Client: A tryptophan, followed directly by a proline, stands out at this site on a bacterial PadR N-terminal domain-containing transcription regulator. I have a 67-residue helical minibinder for it.

The target sequence: MPKPKPDAFLPLKSNWFHILICLVEGEQHGYGIMLDVLERSGGKVRLWPATLYGSLKRLIEKGLIAESGERPAPELDDARRRYYKLTPLGRQVLDLESQRLKDLVRVLDARRRQEARS

The starting binder: SLDEIVEEILEAMEEDNDIELSYAFRQAAFRVVRRNRRRIYRRARSEEEAAELVEEIIWFVYDQMQR

A model of the two together, with the target as the first chain:
Amino acid sequence: MPKPKPDAFLPLKSNWFHILICLVEGEQHGYGIMLDVLERSGGKVRLWPATLYGSLKRLIEKGLIAESGERPAPELDDARRRYYKLTPLGRQVLDLESQRLKDLVRVLDARRRQEARS
Amino acid sequence: SLDEIVEEILEAMEEDNDIELSYAFRQAAFRVVRRNRRRIYRRARSEEEAAELVEEIIWFVYDQMQR
């Protein structure tokens, strides 16, 4: 089965981009992802459980993330949470999306400088 | 009470997501929060912190029921 090239995923859905960012520095569980997105967006983006877990399922199916294991939930007795991590493909896709957005900002900045010459 | 906090969070999840949560999930959320009542009160330093811990437990229950 041919593996999709990283470009094939671009542009990323907003929810997917948010989730992948959360996993750059290491693995995270679902509630932790929601909190990270909420804090980083100044309270403007909240990924509710149905949306978040639906996105995680799709990201796993597409090979952009994987379950990395289960860890104890220290807030709860005998509870274990699922953690997720980026795959190598997920890292490549995230890097490409980041570059795509940077390029768009560069185009905007150039056009603003041209406008200001008037 | 914690039961009231659970109810508020579940209602918010349904309203903001325009979804209906299953009876089994709602019952599990109340059960797990009640089972952890002492731990919640020991760790929370305010009503806000208690609500955050309750929300975290509800997310845990939802995650577990996705298996």
């Amino acid at each position: 089965m041919p593996k999709p090239k990283p470009d094939a995923f671009l542009p990323l859905k907003s929810n997917w981009f948010h989730i992948l960012i959360c996993l750059v520095e290491g693995e995270q569980h679902g509630y932790g992802i929601m909190l990270d997105v909420l804090e980083r967006s100044g309270g403007k983006v909240r990924l509710w459980p149905a949306t978040l877990y639906g996105s995680l399922k799709r990201l796993i199916e597409k090979g952009l993330i994987a379950e990395s294991g289960e860890r104890p939930a220290p807030e709860l007795d005998d509870a274990r949470r699922r953690y997720y991590k980026l795959t190598p493909l997920g890292r490549q896709v995230l890097d490409l999306e980041s570059q795509r957005l940077k390029d768009l900002v560069r185009v905007l900045d150039a056009r603003r400088r041209q406008e200001a010459r008037s | 009470s914690l039961d009231e906090i659970v109810e508020e969070i579940l209602e918010a999840m349904e309203e903001d997501n325009d979804i209906e949560l299953s009876y089994a999930f709602r019952q599990a959320a109340f059960r797990v929060v009640r089972r952890n009542r002492r731990r919640i009160y020991r760790r929370a330093r305010s009503e806000e912190e208690a609500a955050e811990l309750v929300e975290e437990i509800i997310w845990f229950v939802y995650d577990q029921m996705q298996r």

How do they meet?

Consultant: All structures and effects here are computed predictions, with no binding measurements behind them. The binder's first helix lies against target Trp48 and Pro49. Its second meets the target loop carrying Glu75, Leu76 and Asp77, and its third runs across target Tyr31, Met34 and Tyr53 toward Arg82.

Client: What happens with Met13Val and Glu56Met together?

Consultant: Predicted binding is weaker. In the starting binder, Met13 in the first helix touches target Trp48 and Pro49, while Glu56 in the third forms a salt bridge with target Arg81 but sits near the like-charged Glu75. The variant cannot be placed reliably, so its contacts are unknown, and the starting design stays.

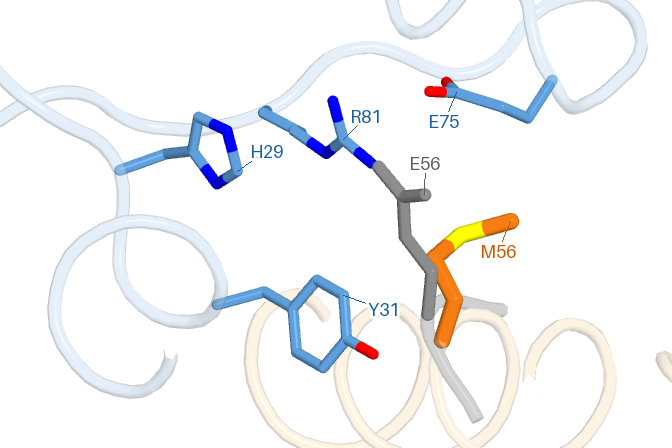
Glu56Met near target Tyr31, Glu75 and Arg81, with the old side chain gray, the new one orange and target residues blue. Only one of the repeated predictions is pictured each time, with dashes for its possible hydrogen bonds; a bond that most other predictions lack is treated as absent in the text.

Client: And Met13Val by itself?

Consultant: It is predicted to weaken binding, and is dropped. Again there is no dependable placement, but a short, branched valine plausibly cannot cover target Trp48 and Pro49 as methionine does.

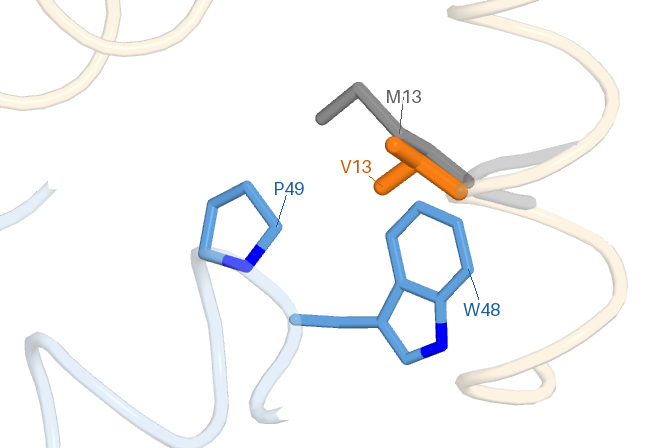
Met13Val beside target Trp48 and Pro49.

Client: What about Asp16Trp, Phe60Tyr and Arg67Asp?

Consultant: Predicted affinity decreases, so the starting design stands. There, binder Asp16 rests on target Trp48, Phe60 on target Leu76 and Ala79, and the terminal Arg67 on target Arg82. The variant's position is uncertain, and no single substitution can be blamed.

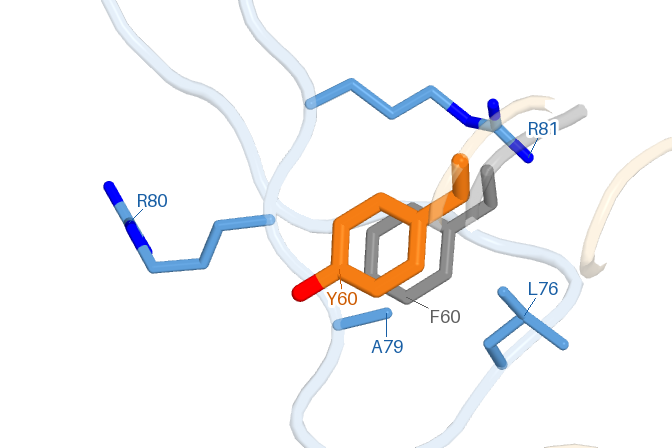
Phe60Tyr among target Leu76, Ala79, Arg80 and Arg81.

Client: How does Trp59Phe fare?

Consultant: Computed binding goes up, making this the best design so far. Like the tryptophan, this third-helix phenylalanine nestles among target Tyr31, Met34, Trp48, Pro49, Leu52 and Tyr53, though here it misses Gly30 and Leu47. The backbone of binder Glu52 gains a hydrogen bond to target Tyr31, while binder Gln66 leaves target Tyr53. The smaller ring probably fits this hydrophobic pocket more comfortably.

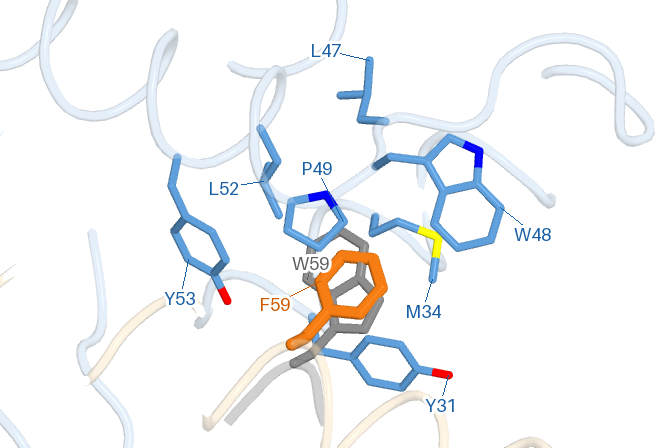
Trp59Phe surrounded by target Tyr31, Met34, Trp48, Pro49, Leu52 and Tyr53.

Client: What do Met13Phe, Arg39Lys and Glu52Lys do on top of that?

Consultant: The predicted effect is positive, and all three carry forward. Binder Phe13 covers target Ala50 as well as Trp48 and Pro49. In the second helix, Lys39 trades contact with target Leu76 for a salt bridge to Asp77. Binder Lys52 keeps the backbone bond to target Tyr31, though binder Asp63 loses its backbone bond to target Arg82. Broader packing and charge pairing may both contribute.

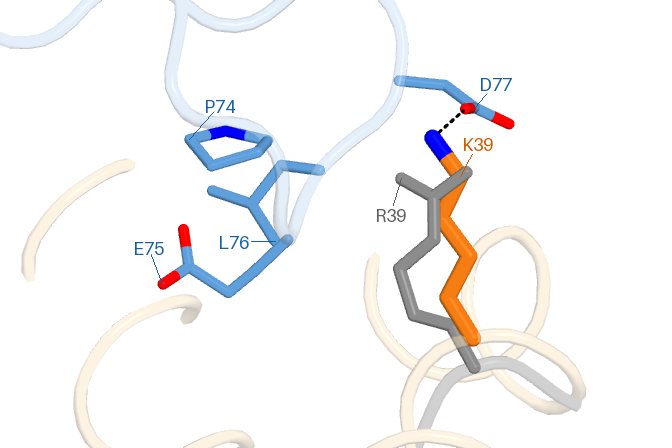
Arg39Lys beside target Pro74, Glu75, Leu76 and Asp77.

Client: What is the effect of Asp63Tyr?

Consultant: Predicted affinity decreases sharply, so aspartate stays. In the binder's third helix, Asp63 touches target Tyr53 and forms a salt bridge with Arg82. Tyrosine touches both and hydrogen-bonds to the arginine, but has no charge, and binder Arg67 loses contact with that arginine. This suggests that a bulky neutral group is a poor replacement for the charge pair.

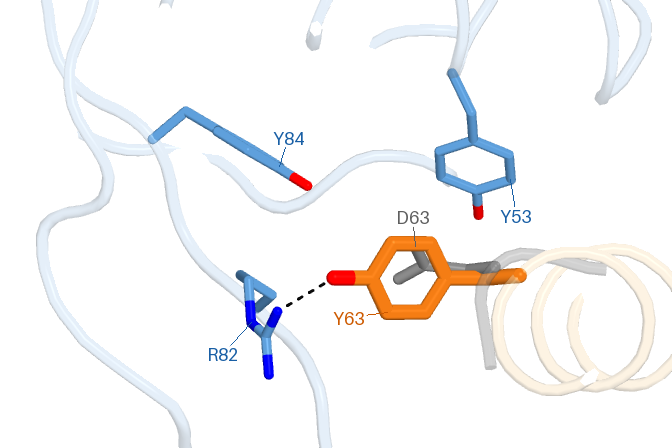
Asp63Tyr with target Tyr53, Arg82 and Tyr84.

Client: And Phe13Met, Asp16Glu and Lys39Glu?

Consultant: Computed binding goes down, and the variant is set aside. Binder Met13 misses target Ala50, and Glu16 lacks the hydrogen bond that Asp16 makes to target Trp48. Binder Glu39 loses the salt bridge to target Asp77 and only grazes that acidic loop, which probably repels it.

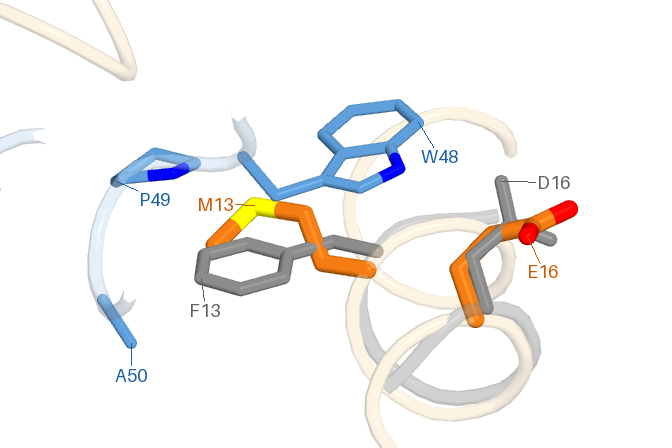
Phe13Met and Asp16Glu beside target Trp48, Pro49 and Ala50.

Client: What if Asn17Asp is paired with Glu56Met?

Consultant: The pair is predicted to strengthen binding and joins the best design so far. Binder Asn17 touches only target Trp48, whereas Asp17 also hydrogen-bonds to the target backbone at Ala50 and Thr51, and to the Thr51 side chain. Aspartate generally suits the exposed amides at the start of a helix. Binder Met56 gives up the salt bridge to target Arg81, but lies against Tyr31, Glu75 and Leu76 without the like-charge clash. Either substitution could account for the gain.

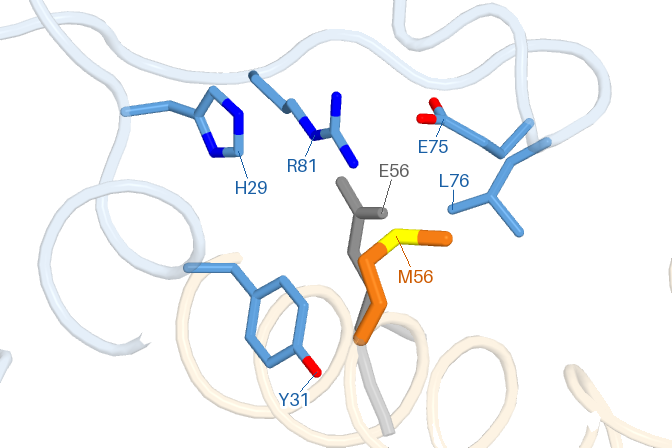
Glu56Met among target Tyr31, Glu75, Leu76 and Arg81.

Client: How about Phe60Ile with Tyr62Phe?

Consultant: Predicted binding is about the same, so neither is adopted. Binder Ile60 keeps target Ala79 and exchanges Leu76 for Arg81. Binder Phe62 meets target Pro49, Ala50 and Tyr53 just as tyrosine does, suggesting that the hydroxyl matters little.

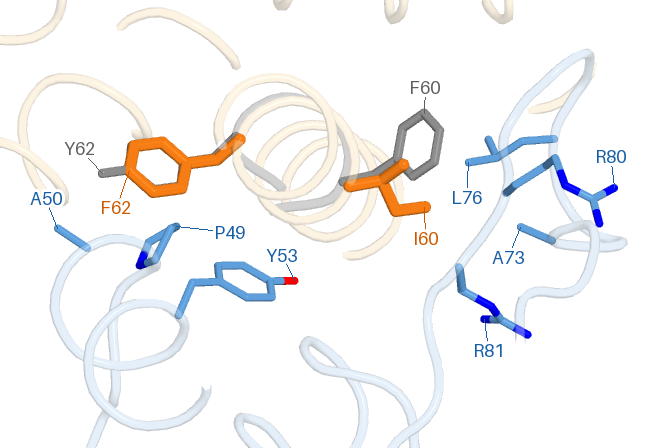
Phe60Ile and Tyr62Phe near target Pro49, Ala50, Tyr53, Leu76 and Arg81.

Client: What comes of Asp17Val, Phe59Tyr and Asp63Ile?

Consultant: The predicted effect is strongly negative, and none is kept. No trustworthy arrangement emerges, so the reasons are inferred. Valine cannot make aspartate's hydrogen bonds to target Ala50 and Thr51, tyrosine brings a hydroxyl into the hydrophobic pocket, and isoleucine cannot pair with the charge of target Arg82.

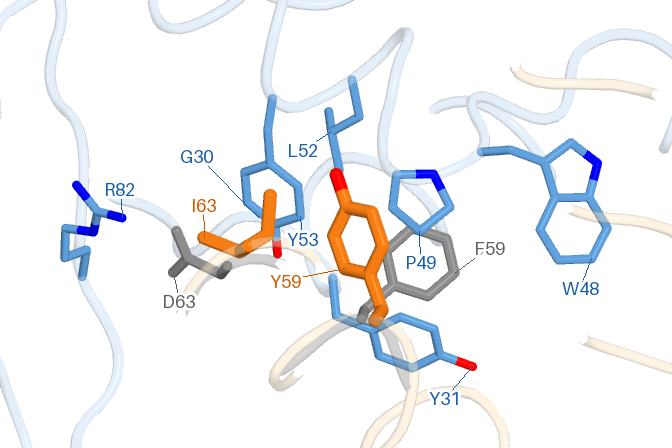
Phe59Tyr and Asp63Ile, superimposed on the earlier design's placement, near target Tyr31, Trp48, Tyr53 and Arg82.

Client: And Asp16Ser, Lys52Ile and Phe59Pro?

Consultant: Predicted binding is much weaker, so these are discarded. Beforehand, binder Asp16 hydrogen-bonds to target Trp48, the Lys52 backbone bonds to target Tyr31, and Phe59 fills the pocket. The new contacts are uncertain, but proline removes the aromatic ring and may distort the third helix.

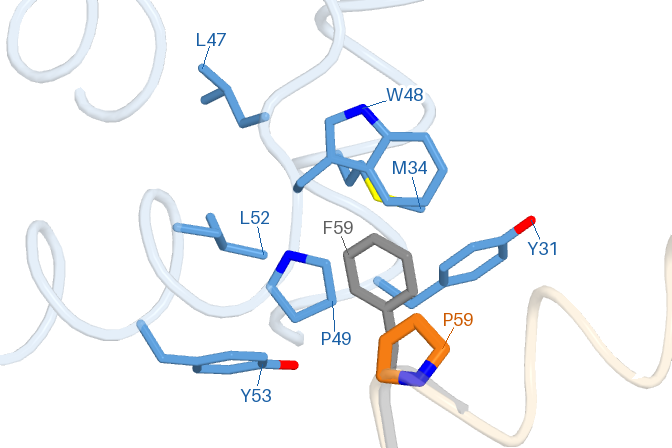
Phe59Pro among target Tyr31, Met34, Trp48, Leu52 and Tyr53.

Client: What about Phe13Arg with Arg43Ser?

Consultant: Computed binding goes down steeply, and the best design so far is unchanged. Binder Arg13 retains target Trp48 but loses Pro49 and Ala50, and its neighbours Ala12, Asp16 and Asp17 lose interactions too. In the second helix, Arg43 bonds to the backbone of target Pro74 and touches Glu75, whereas serine makes no lasting contact. Both helices appear to loosen.

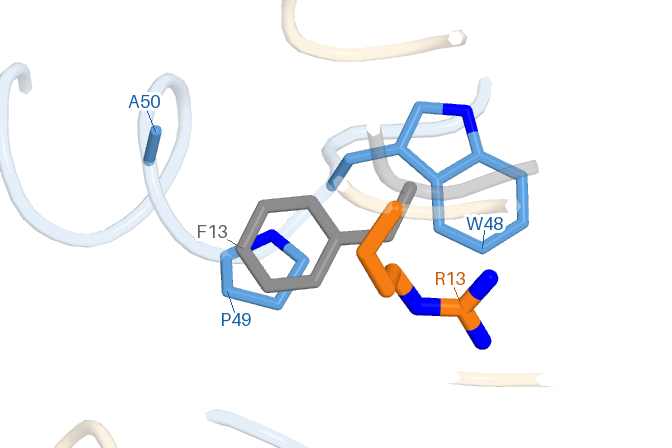
Phe13Arg beside target Trp48, Pro49 and Ala50.

Client: How do Lys39His and Asp63Lys compare?

Consultant: They are predicted to weaken binding greatly and are not retained. Binder Lys39 and Asp63 form salt bridges with target Asp77 and Arg82, respectively. Where the variant sits is unclear, but a mostly neutral histidine probably forfeits the first, and lysine would set like charges together at the second.

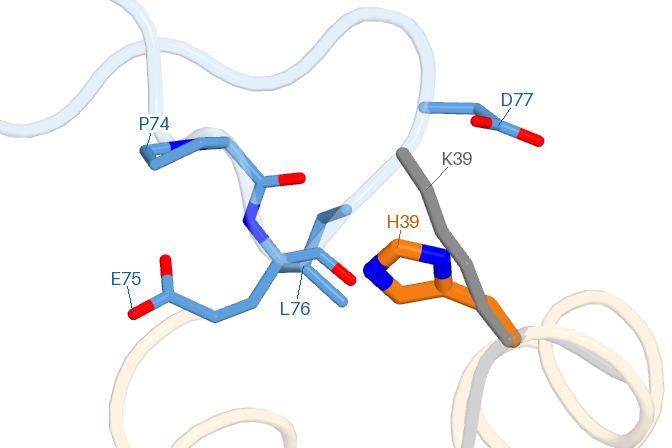
Lys39His, overlaid on the earlier design's placement, beside target Pro74, Glu75, Leu76 and Asp77.

Client: And Ala12Glu, Phe13Met and Lys39Met?

Consultant: Predicted affinity decreases by a wide margin, so none carries forward. Binder Glu12 still touches target Trp48, but Met13 loses target Ala50. Binder Met39 keeps target Glu75 while losing the Asp77 salt bridge and the Pro74 backbone bond. Binder Asn36 and Arg43 also shed contacts with that loop, so lysine's charge may help hold the second helix there.

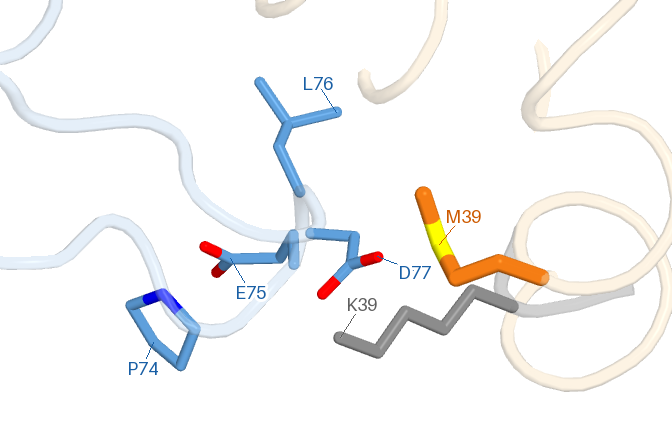
Lys39Met with target Pro74, Glu75, Leu76 and Asp77.

Client: What do Asn36His and Met56Val change?

Consultant: Computed binding holds roughly level, and the best design so far stays. Binder His36 preserves the bond to the target Asp77 backbone, while the shorter Val56 misses target Leu76. Binder Lys39 gains a bond to the target Leu76 backbone, perhaps offsetting losses that include hydrogen bonds to target Tyr31 and Tyr53.

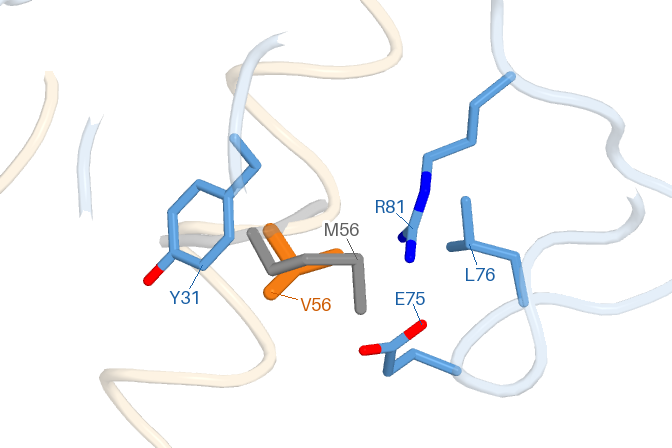
Met56Val near target Tyr31, Glu75, Leu76 and Arg81.

Client: What happens with Phe13Glu and Met56Glu?

Consultant: Predicted binding is far weaker, and both are dropped. Binder Glu13 bonds to the backbone of target Ala50, but binder Asp17 loses its hold there, as though the two acids compete. Binder Glu56 regains the salt bridge with target Arg81, yet loses Leu76 and again puts negative charge beside Glu75.

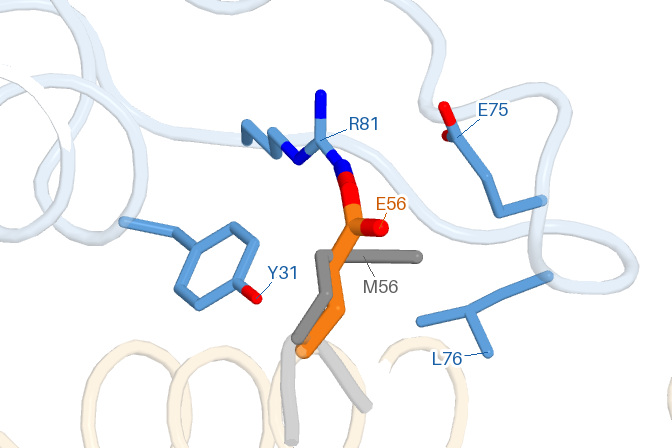
Met56Glu among target Tyr31, Glu75, Leu76 and Arg81.

Client: And Ile9Leu with Glu55Leu?

Consultant: Predicted affinity increases, and both are kept. In the first helix, Ile9 rests against target Trp48, which Leu9 only skims. In the third, Leu55 gives up glutamate's hydrogen bond to target Tyr31 and salt bridge with Arg46, lying instead against Tyr31, Met34 and Trp48. Extending the hydrophobic cluster is a plausible explanation, although neither substitution appears alone.

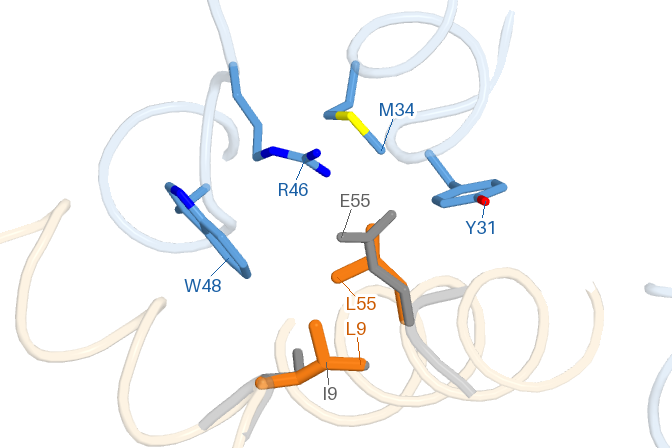
Glu55Leu and Ile9Leu near target Tyr31, Met34, Arg46 and Trp48.

Client: Which design is best overall?

Consultant: That one, with far stronger predicted binding than the start and a confidently modelled interface. It carries Ile9Leu, Met13Phe, Asn17Asp, Arg39Lys, Glu52Lys, Glu55Leu, Glu56Met and Trp59Phe.

Its sequence: SLDEIVEELLEAFEEDDDIELSYAFRQAAFRVVRRNRRKIYRRARSEEEAAKLVLMIIFFVYDQMQR

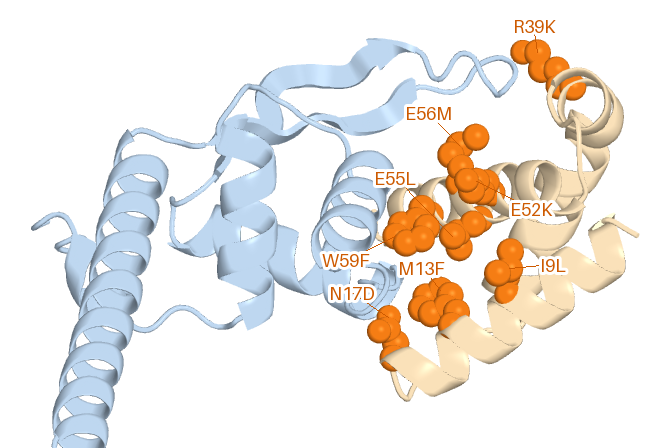
The whole final complex, with the target pale blue, the binder pale orange and side chains that differ from the start as orange spheres.

Client: So what does this target want from a binder?

Consultant: The predictions favor a hydrophobic centre around target Trp48, Pro49, Tyr31 and Met34. On the binder, that means phenylalanine at 59 and 13, with leucine at 55 and a nonpolar residue at 56. Around it they favor matched polar groups: aspartate at 16 for target Trp48, at 17 for target Ala50 and Thr51, and at 63 for target Arg82, with binder Lys39 and Arg43 facing the target's acidic loop.

Single substitutions support only phenylalanine over tryptophan at 59, aspartate over tyrosine at 63 and methionine over valine at 13; the rest is inferred from combinations. Binder positions 36, 60 and 62 appear to tolerate some change. The predictions disfavor small or charged residues at 13, proline or tyrosine at 59, losing the positive charge at 39 and losing the negative charge at 63.